Q: The target is an Imm33 domain-containing immunity protein from Actinomycetes, possibly just one domain of it, and the binder is a nanobody.

Target: MEFIPNAGACLATLNVINRTGVVRWMVRVPSQMPADNGWQIMSHLDTTEYLNDLANWQIVDFNDLCAIEPALIGIWDMPVGSDLQIVRDDRIRIFDTPTGREIPVEAWYVPPDKRA

Starting design: QVQLVESGGGMVQPGGSLRLSCAASGFIFIIYSMSWVRRAPGKGPEWVSTITSLFGFTSYAESVEGRFTISRDNAKNTLYLQMNSLKPEDTALYYCAKNRLTDDPHDYDYWGQGTQVTVSS

The two are predicted to dock like this:
């Protein structure tokens, strides 16, 4: 399923990919290869020790992660250096980790085929 | 709190070798690129080498390429610099630096205190 044209690949932890945990923490680093969009996607279960073991990470298609967690569509075009957290209370919210400020839904990416 | 502690410096003759280490704490080591930066007497900081987050791609200043090797051990939160074929021009205070997440490869937010390398006959 393609939600975002040419979204490329990213890195995610096995807890995200296998749906053992839910997406919680997303950071964007500079691309390291042509297909790499720079996103690193982590779950609420991922401890420091788990994250420091490269065996717990996998390269995956970004659109495949959007199928697992649709809120990732909203962060697609946020810039390199983004450090974001997703919170699920009465609705899905995305926060900038450094400032603690919510990213308003109006600033979320909308795919071309979903625009009015 | 972020801490970076370099070690392994010393005095060595030209052509010798040294291995620098940097013990890191206070952040998730694997998700950040890490760099070595040196400051020779009377000069500004000079980038030496970077190793990227996760993928671990390496890059080097032209002056050290082929002689120096950067590496990281993510399980031990440790960054290394193997320096071979050392020259008097390599004499400097060597810093371990944590790269910010930005697309500027020389954008560091934390530095260690440095470890002195002196290459003299």
């Amino acid at each position: 399923m393609e939600f975002i044209p040419n979204a490329g690949a990213c890195l995610a932890t096995l807890n995200v990919i296998n749906r053992t945990g839910v997406v919680r923490w997303m950071v964007r680093v500079p691309s390291q290869m042509p297909a790499d969009n720079g996103w690193q996607i982590m779950s609420h279960l991922d401890t420091t020790e788990y994250l420091n073991d490269l065996a717990n990470w996998q390269i995956v298609d970004f659109n495949d992660l959007c199928a697992i967690e649709p809120a990732l569509i909203g962060i697609w075009d946020m810039p390199v250096g983004s450090d974001l957290q997703i919170v699920r209370d009465d609705r899905i919210r995305i926060f900038d980790t450094p400032t603690g400020r919510e990213i308003p839904v109006e600033a979320w990416y909308v795919p071309p085929d979903k625009r009015a | 709190q972020v801490q970076l502690v370099e070690s392994g410096g010393g005095m060595v003759q030209p052509g010798g070798s040294l291995r620098l280490s940097c013990a890191a704490s206070g952040f998730i080591f694997i998700i950040y690129s890490m760099s070595w930066v040196r400051r020779a007497p009377g000069k500004g900081p000079e980038w030496v080498s970077t190793i990227t987050s996760l993928f671990g791609f390496t890059s080097y200043a032209e002056s050290v390429e082929g002689r120096f090797t950067i590496s990281r051990d993510n399980a031990k939160n440790t960054l290394y610099l193997q320096m071979n074929s050392l020259k008097p021009e390599d004499t400097a205070l060597y810093y371990c630096a944590k790269n910010r997440l930005t697309d500027d490869p020389h954008d560091y937010d934390y530095w260690g205190q440095g470890t002195q390398v002196t290459v003299s006959s």

How does the starting design sit on the target?

A: All three CDR loops take part, numbered here sequentially along the chain. In CDR1, Ile28 and Ile31 lie against target Trp25. In CDR2, Thr52 and Ser53 hydrogen-bond to target Gln32, while Leu54 and Phe55 cover target Leu11. In CDR3, Leu101 rests on target Val27 and Gly81. Every structure and outcome here comes from computation, with nothing measured in an experiment.

Q: What happens with F29S, F55L and D103E together?

A: Phe29 only grazes target Asn52, Phe55 touches target Leu11, Gln32 and Met33, and Asp103 lies against target Pro30. The mutant is predicted to bind more tightly and becomes the template, the design that further mutations build on. Ser29 stays peripheral, Leu55 loses Met33, and Glu103 shifts to target Val80. Binder Leu101 gains target Val29, while hydrogen bonds to Asn52 disappear. No single mutation can take the credit.

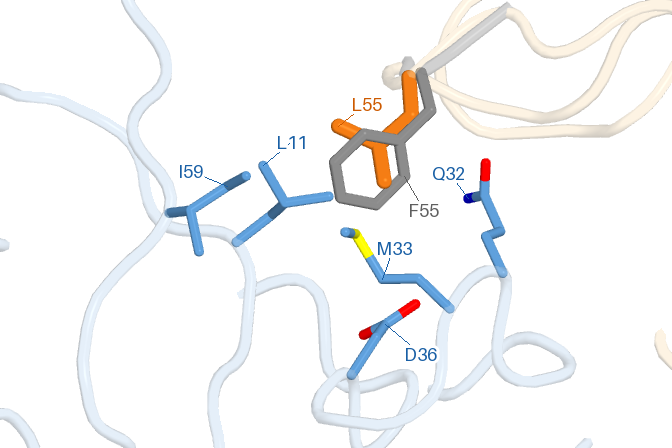
F55L is shown near target Leu11, Gln32 and Met33, with the old side chain gray, the new one orange and target residues blue. Each close-up shows one of several predicted models, with close polar atoms joined by dashes; a bond that most other predictions lack is treated as absent in the text.

Q: What about T102I, in CDR3?

A: Thr102 sits at the fringe, close to target Pro30 and Val80. The modelled interaction gets weaker, so threonine stays. Isoleucine makes little contact either, and neighboring Leu101 loses target Val29, suggesting that the mutation disturbs the loop without adding useful packing.

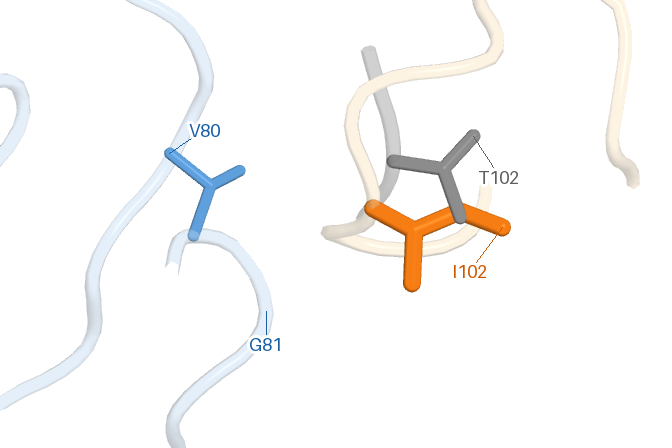
T102I is shown beside target Val80 and Gly81.

Q: And S53Y, in CDR2?

A: Ser53 hydrogen-bonds to target Gln32 and Gln40, with a backbone bond to Gln32 as well. Tyrosine is predicted to impair binding severely. The mutant has no reliable pose, but a large ring probably cannot fit where the small serine hydroxyl meets these glutamines.

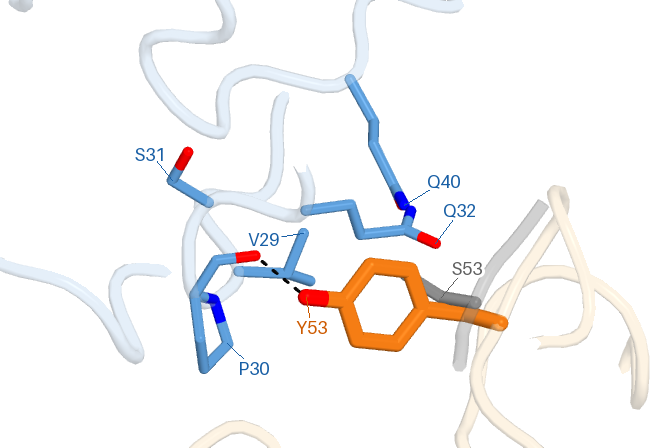
S53Y appears with target Val29, Gln32 and Gln40.

Q: What does reversing a charge with E103R do?

A: Glu103 rests against target Val80. The swap is computed to be unfavorable. Arginine lies on target Pro30 instead, and binder Leu101 loses target Val29. Its length or charge may shift CDR3, although no salt bridge explains a preference for glutamate.

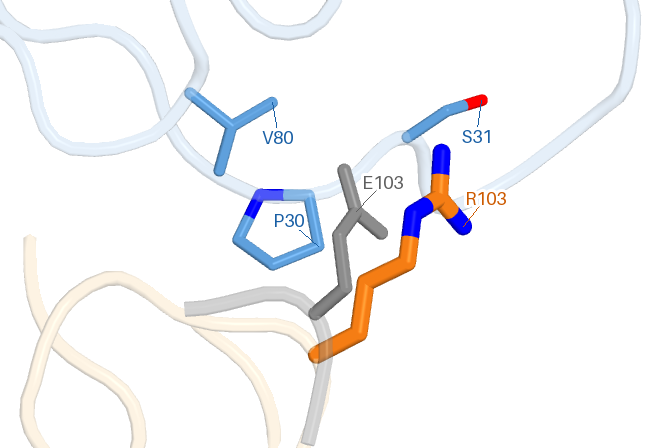
E103R is drawn with target Pro30, Ser31 and Val80.

Q: What if L55F restores the starting residue?

A: Leu55 touches target Leu11 and Gln32. This mutation is predicted to improve binding, and the mutant becomes the template. Phenylalanine keeps those contacts and reaches target Met33 and Ile59, probably filling the hydrophobic patch more completely. Binder Ile31 gains target Met42 and binder Phe57 gains target Met33, though binder Leu54 and Glu103 loosen from target Leu54 and Val80, respectively.

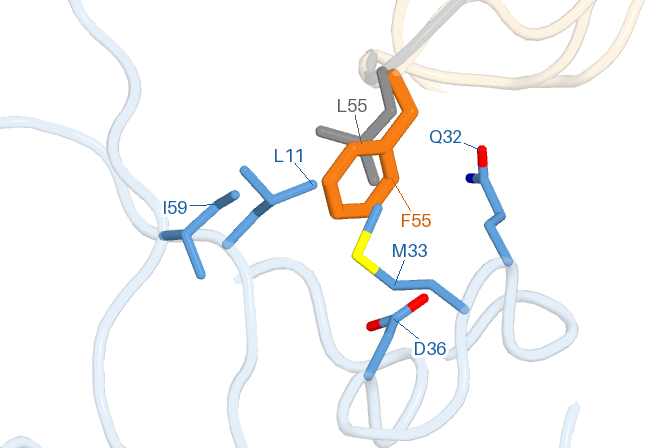
L55F is shown among target Leu11, Gln32, Met33 and Ile59.

Q: How does the same substitution fare next door, as L54F?

A: Binder Leu54 nestles against target Leu11, Gln40 and Trp57. The mutant is predicted to bind more weakly. The ring trades Gln40 for target Leu54, binder Ile31 and Ser53 lose their hydrogen bonds to Gln40, and Ile31 also leaves Trp57. The added bulk seems to disrupt its neighbors.

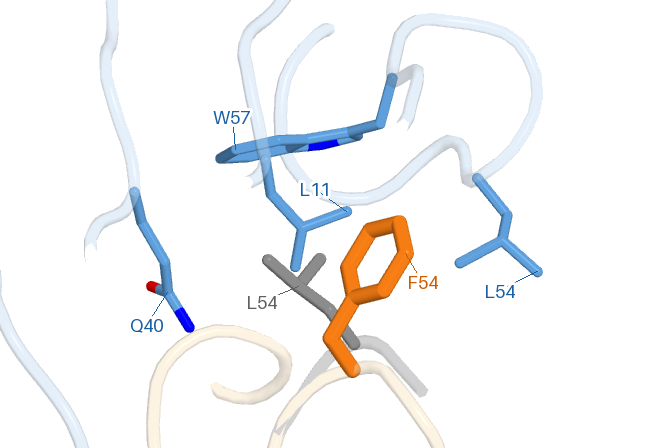
Binder L54F appears with target Leu11, Gln40, Leu54 and Trp57.

Q: What about E103Y?

A: In this template, Glu103 only brushes target Pro30 and Val80. Tyrosine is predicted to be very harmful. It packs against both, and binder Leu101 exchanges target Val29 for Val27 and gains a backbone hydrogen bond to target Gly81. However, binder Ile31 loses target Met42 and its bond to target Gln40. The gains in CDR3 may come at the expense of how CDR1 sits.

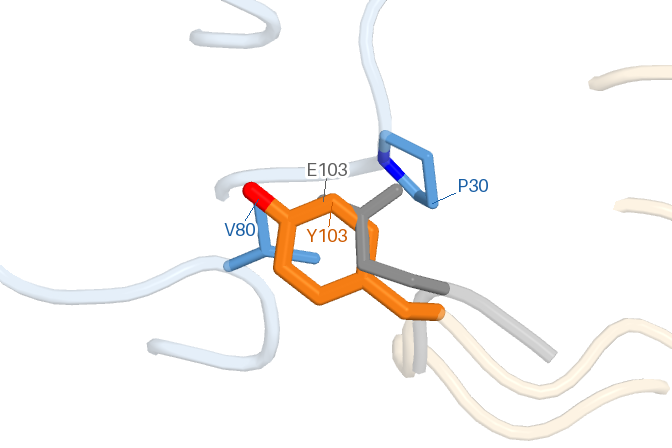
E103Y is shown beside target Pro30 and Val80.

Q: And adding a hydroxyl with F57Y?

A: Phe57, in CDR2, lies over target Gln32 and Met33. The mutation is computed to be unfavorable. Tyrosine retains only Gln32, perhaps because the more polar ring sits less comfortably against methionine.

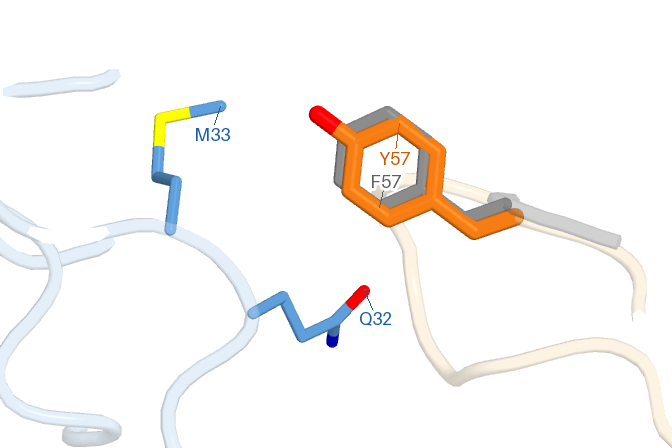
F57Y is drawn with target Gln32 and Met33.

Q: What does I31H do in CDR1?

A: Ile31 fits against target Trp25, Met42 and Trp57, and its backbone hydrogen-bonds to target Gln40. The modelled interaction gets much weaker. No dependable placement emerges, but a flat, polar histidine is probably a poor match for this hydrophobic cluster.

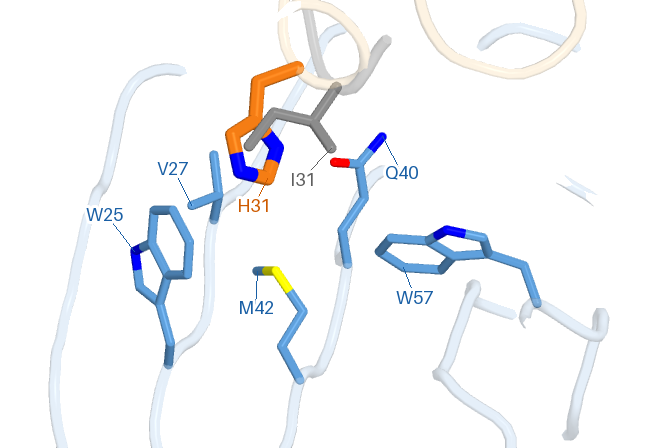
I31H appears among target Trp25, Gln40, Met42 and Trp57.

Q: How about I28K, S53H and G56H in one mutant?

A: Ile28 contacts target Trp25, Thr48 and Leu51, Ser53 bonds to target Gln32 and Gln40, and Gly56 just skims Gln32. The combination is predicted to bind far more weakly, and its pose is uncertain. Crowding at binder position 53 would fit the tyrosine result, but the other mutations may contribute too.

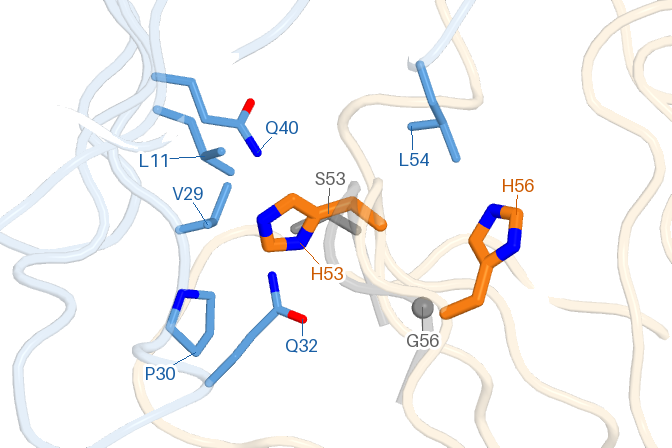
S53H and G56H are shown near target Leu11, Gln32 and Gln40.

Q: And I28M with F55H and L101F?

A: These span all three loops: Ile28 on the patch around target Trp25, Phe55 on the one around target Leu11 and Met33, and Leu101 on target Val29 and Gly81. Together they are predicted to be very harmful. With no trustworthy pose and three hydrophobic contacts altered at once, the cause cannot be isolated.

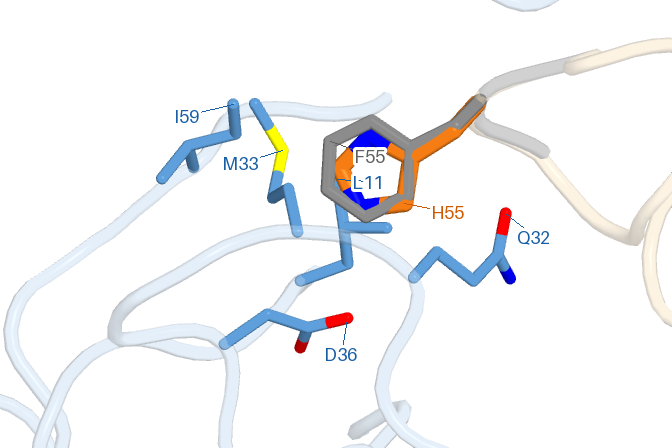
F55H is drawn with target Leu11, Gln32, Met33 and Ile59.

Q: What happens with S53L?

A: Ser53 supplies those hydrogen bonds to target Gln32 and Gln40. Leucine is computed to be strongly unfavorable, and the binder cannot be placed reliably. Like tyrosine and histidine, leucine is much larger than serine, and its side chain cannot hydrogen-bond. The site appears to need something both small and polar.

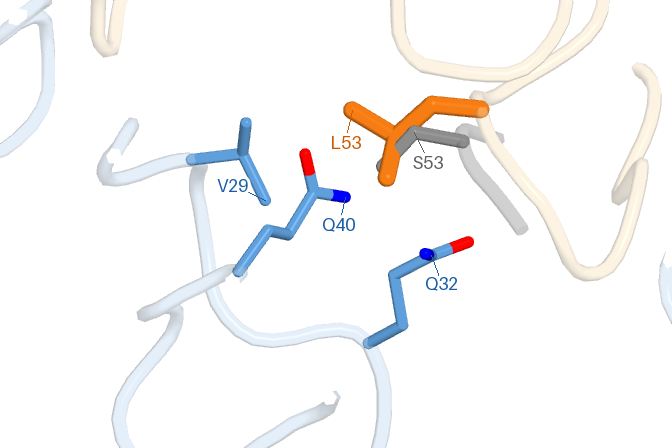
S53L is shown beside target Val29, Gln32 and Gln40.

Q: What about Y32H, T52M and F55Y together?

A: Binder Tyr32 grazes target Trp25 and Asp83, Thr52 hydrogen-bonds to target Gln32, and Phe55 covers the patch around target Leu11. The modelled interaction becomes far weaker. His32 has no lasting contact, Met52 touches Gln32 without the hydrogen bond, and Tyr55 adds target Asp36. Losing that bond or burying a hydroxyl could be costly, but the effects are not separable.

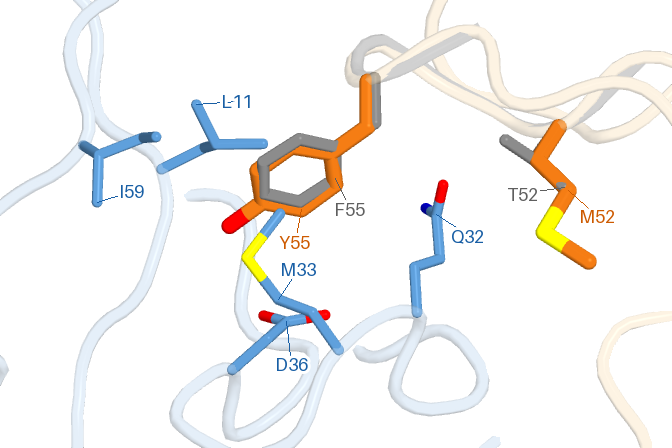
F55Y and T52M appear with target Leu11, Gln32, Met33 and Asp36.

Q: And F55K, L101I and E103F?

A: Phe55 sits on its largely hydrophobic patch, Leu101 meets target Val29 and Gly81, and Glu103 skirts target Pro30 and Val80. This set is predicted to impair binding greatly, leaving no clear pose. A charged lysine against target Leu11 and Ile59 is a plausible cause, though either CDR3 mutation could matter.

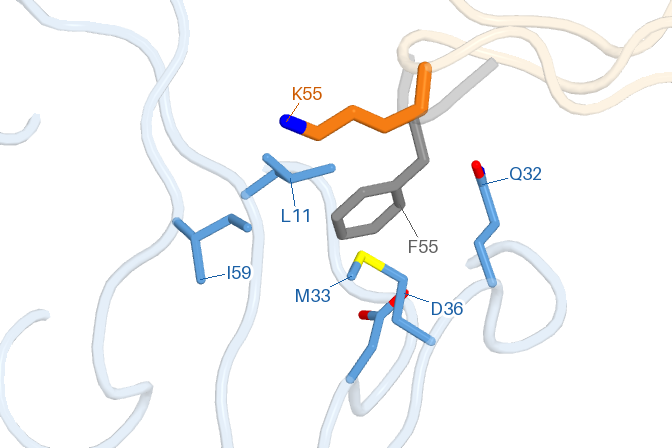
F55K is shown among target Leu11, Met33, Asp36 and Ile59.

Q: What does G56Y do?

A: Gly56, in CDR2, makes only glancing contact with target Gln32. The mutant is predicted to bind much more weakly. Tyrosine finds no stable partner, so contacts do not explain the result. The loop may need a backbone shape that glycine adopts more easily.

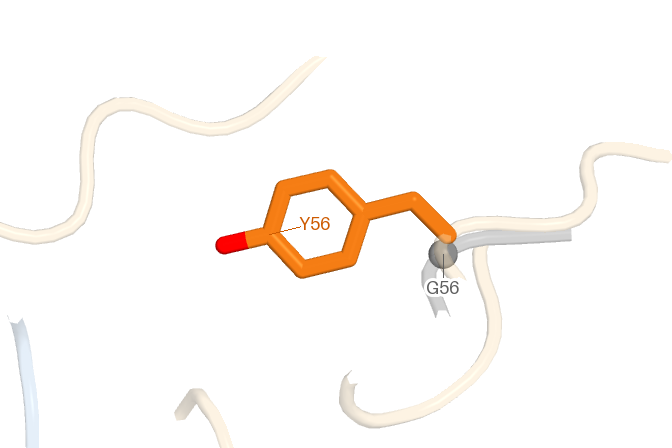
G56Y is shown with no target residue close enough to draw.

Q: How does F55N fare?

A: Phe55 spans target Leu11, Gln32, Met33 and Ile59. Asparagine is predicted to be very harmful, and its contacts cannot be assigned with confidence. A short, polar side chain would presumably leave the hydrophobic surface poorly covered.

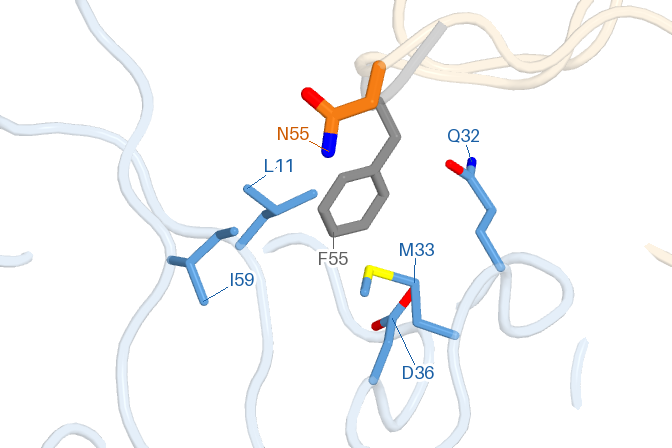
F55N is drawn with target Leu11, Gln32, Met33 and Ile59.

Q: And F55V?

A: This takes the same ring off the same patch, and the modelled interaction gets weaker. Valine reaches only target Gln32. Binder Ile31 loses its bond to target Gln40, although binder Leu54 and Leu101 pick up target Leu54 and Val27. Being hydrophobic may make valine less costly than asparagine, but it seems too short to replace phenylalanine.

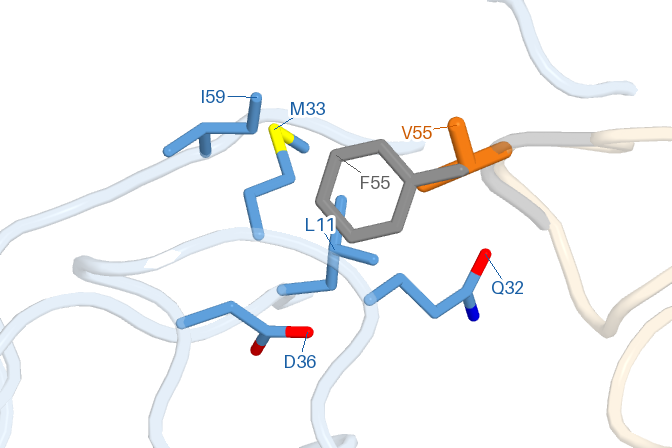
F55V appears near target Leu11, Gln32, Met33 and Ile59.

Q: What about L101P?

A: Leu101 lies against target Val29 and Gly81. Proline is predicted to be helpful, and this mutant becomes the template. It keeps both contacts and adds a hydrogen bond between its backbone and that of Gly81. Proline has no backbone NH to donate, so its ring probably holds the loop with the carbonyl positioned to accept that bond.

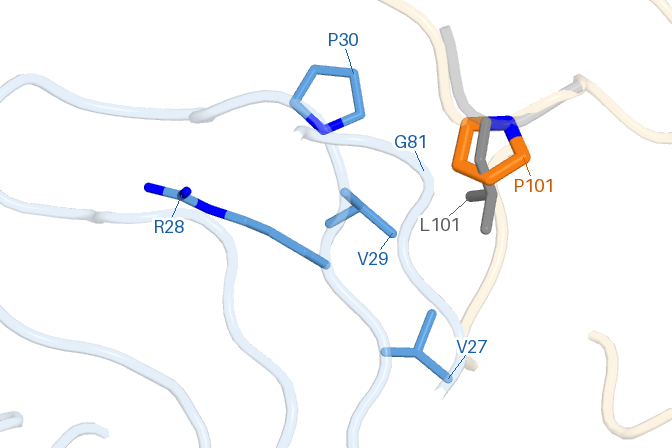
L101P is shown beside target Val27, Val29 and Gly81.

Q: What happens with I31D, P101L and E103V?

A: Ile31 occupies the cluster of target Trp25, Met42 and Trp57, Pro101 bonds to target Gly81, and Glu103 hardly reaches target Pro30 and Val80. The combination is computed to be strongly unfavorable, with no reliable pose. It undoes the proline gain and probably buries a charge among hydrophobic residues, but each mutation's share is unknown.

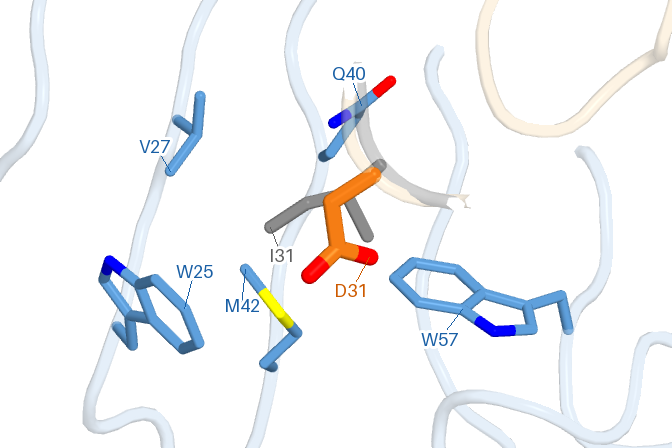
I31D is laid onto the template's pose, near target Trp25, Met42 and Trp57.

Q: Which design ranks best overall?

A: The template carrying F29S, L101P and D103E, with Phe55 as in the start. It has a confidently modelled interface and is predicted to bind much more tightly than the starting design. The contributions of F29S and D103E are never separated.

Final design: QVQLVESGGGMVQPGGSLRLSCAASGFISIIYSMSWVRRAPGKGPEWVSTITSLFGFTSYAESVEGRFTISRDNAKNTLYLQMNSLKPEDTALYYCAKNRPTEDPHDYDYWGQGTQVTVSS

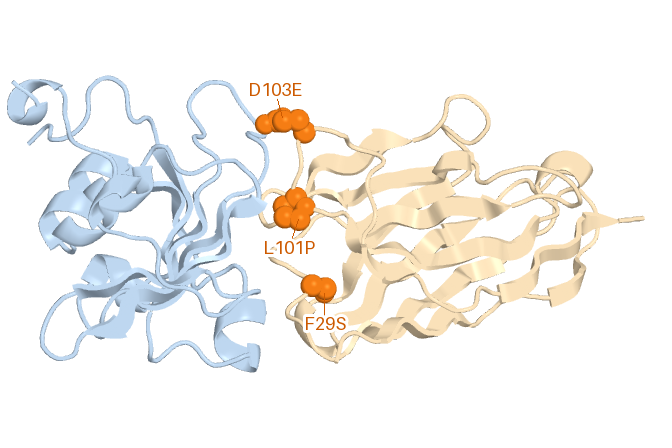
The final complex shows the target in pale blue and the binder in pale orange, with side chains that differ from the start as orange spheres.

Q: So what does this target want from a binder?

A: The predictions favor well-fitted hydrophobic side chains around a small polar center. That center is binder Thr52 and Ser53, both bonding to target Gln32 and the serine also to Gln40. Around it, they favor Ile31 against target Trp25, Met42 and Trp57, and Phe55 across target Leu11, Met33 and Ile59, with binder Ile28 adding contact at Trp25. Elsewhere on the binder, they prefer leucine to phenylalanine at 54, phenylalanine to tyrosine at 57, and glutamate to arginine or tyrosine at 103. Gly56 and Pro101 probably serve loop shape.

They disfavor bulk at binder positions 53 and 56, polar residues at 31 and 55, and shorter hydrophobic ones at 55. Extra local contact is no guarantee of tighter predicted binding, particularly when hydrogen bonds to target Gln40 are lost along the way.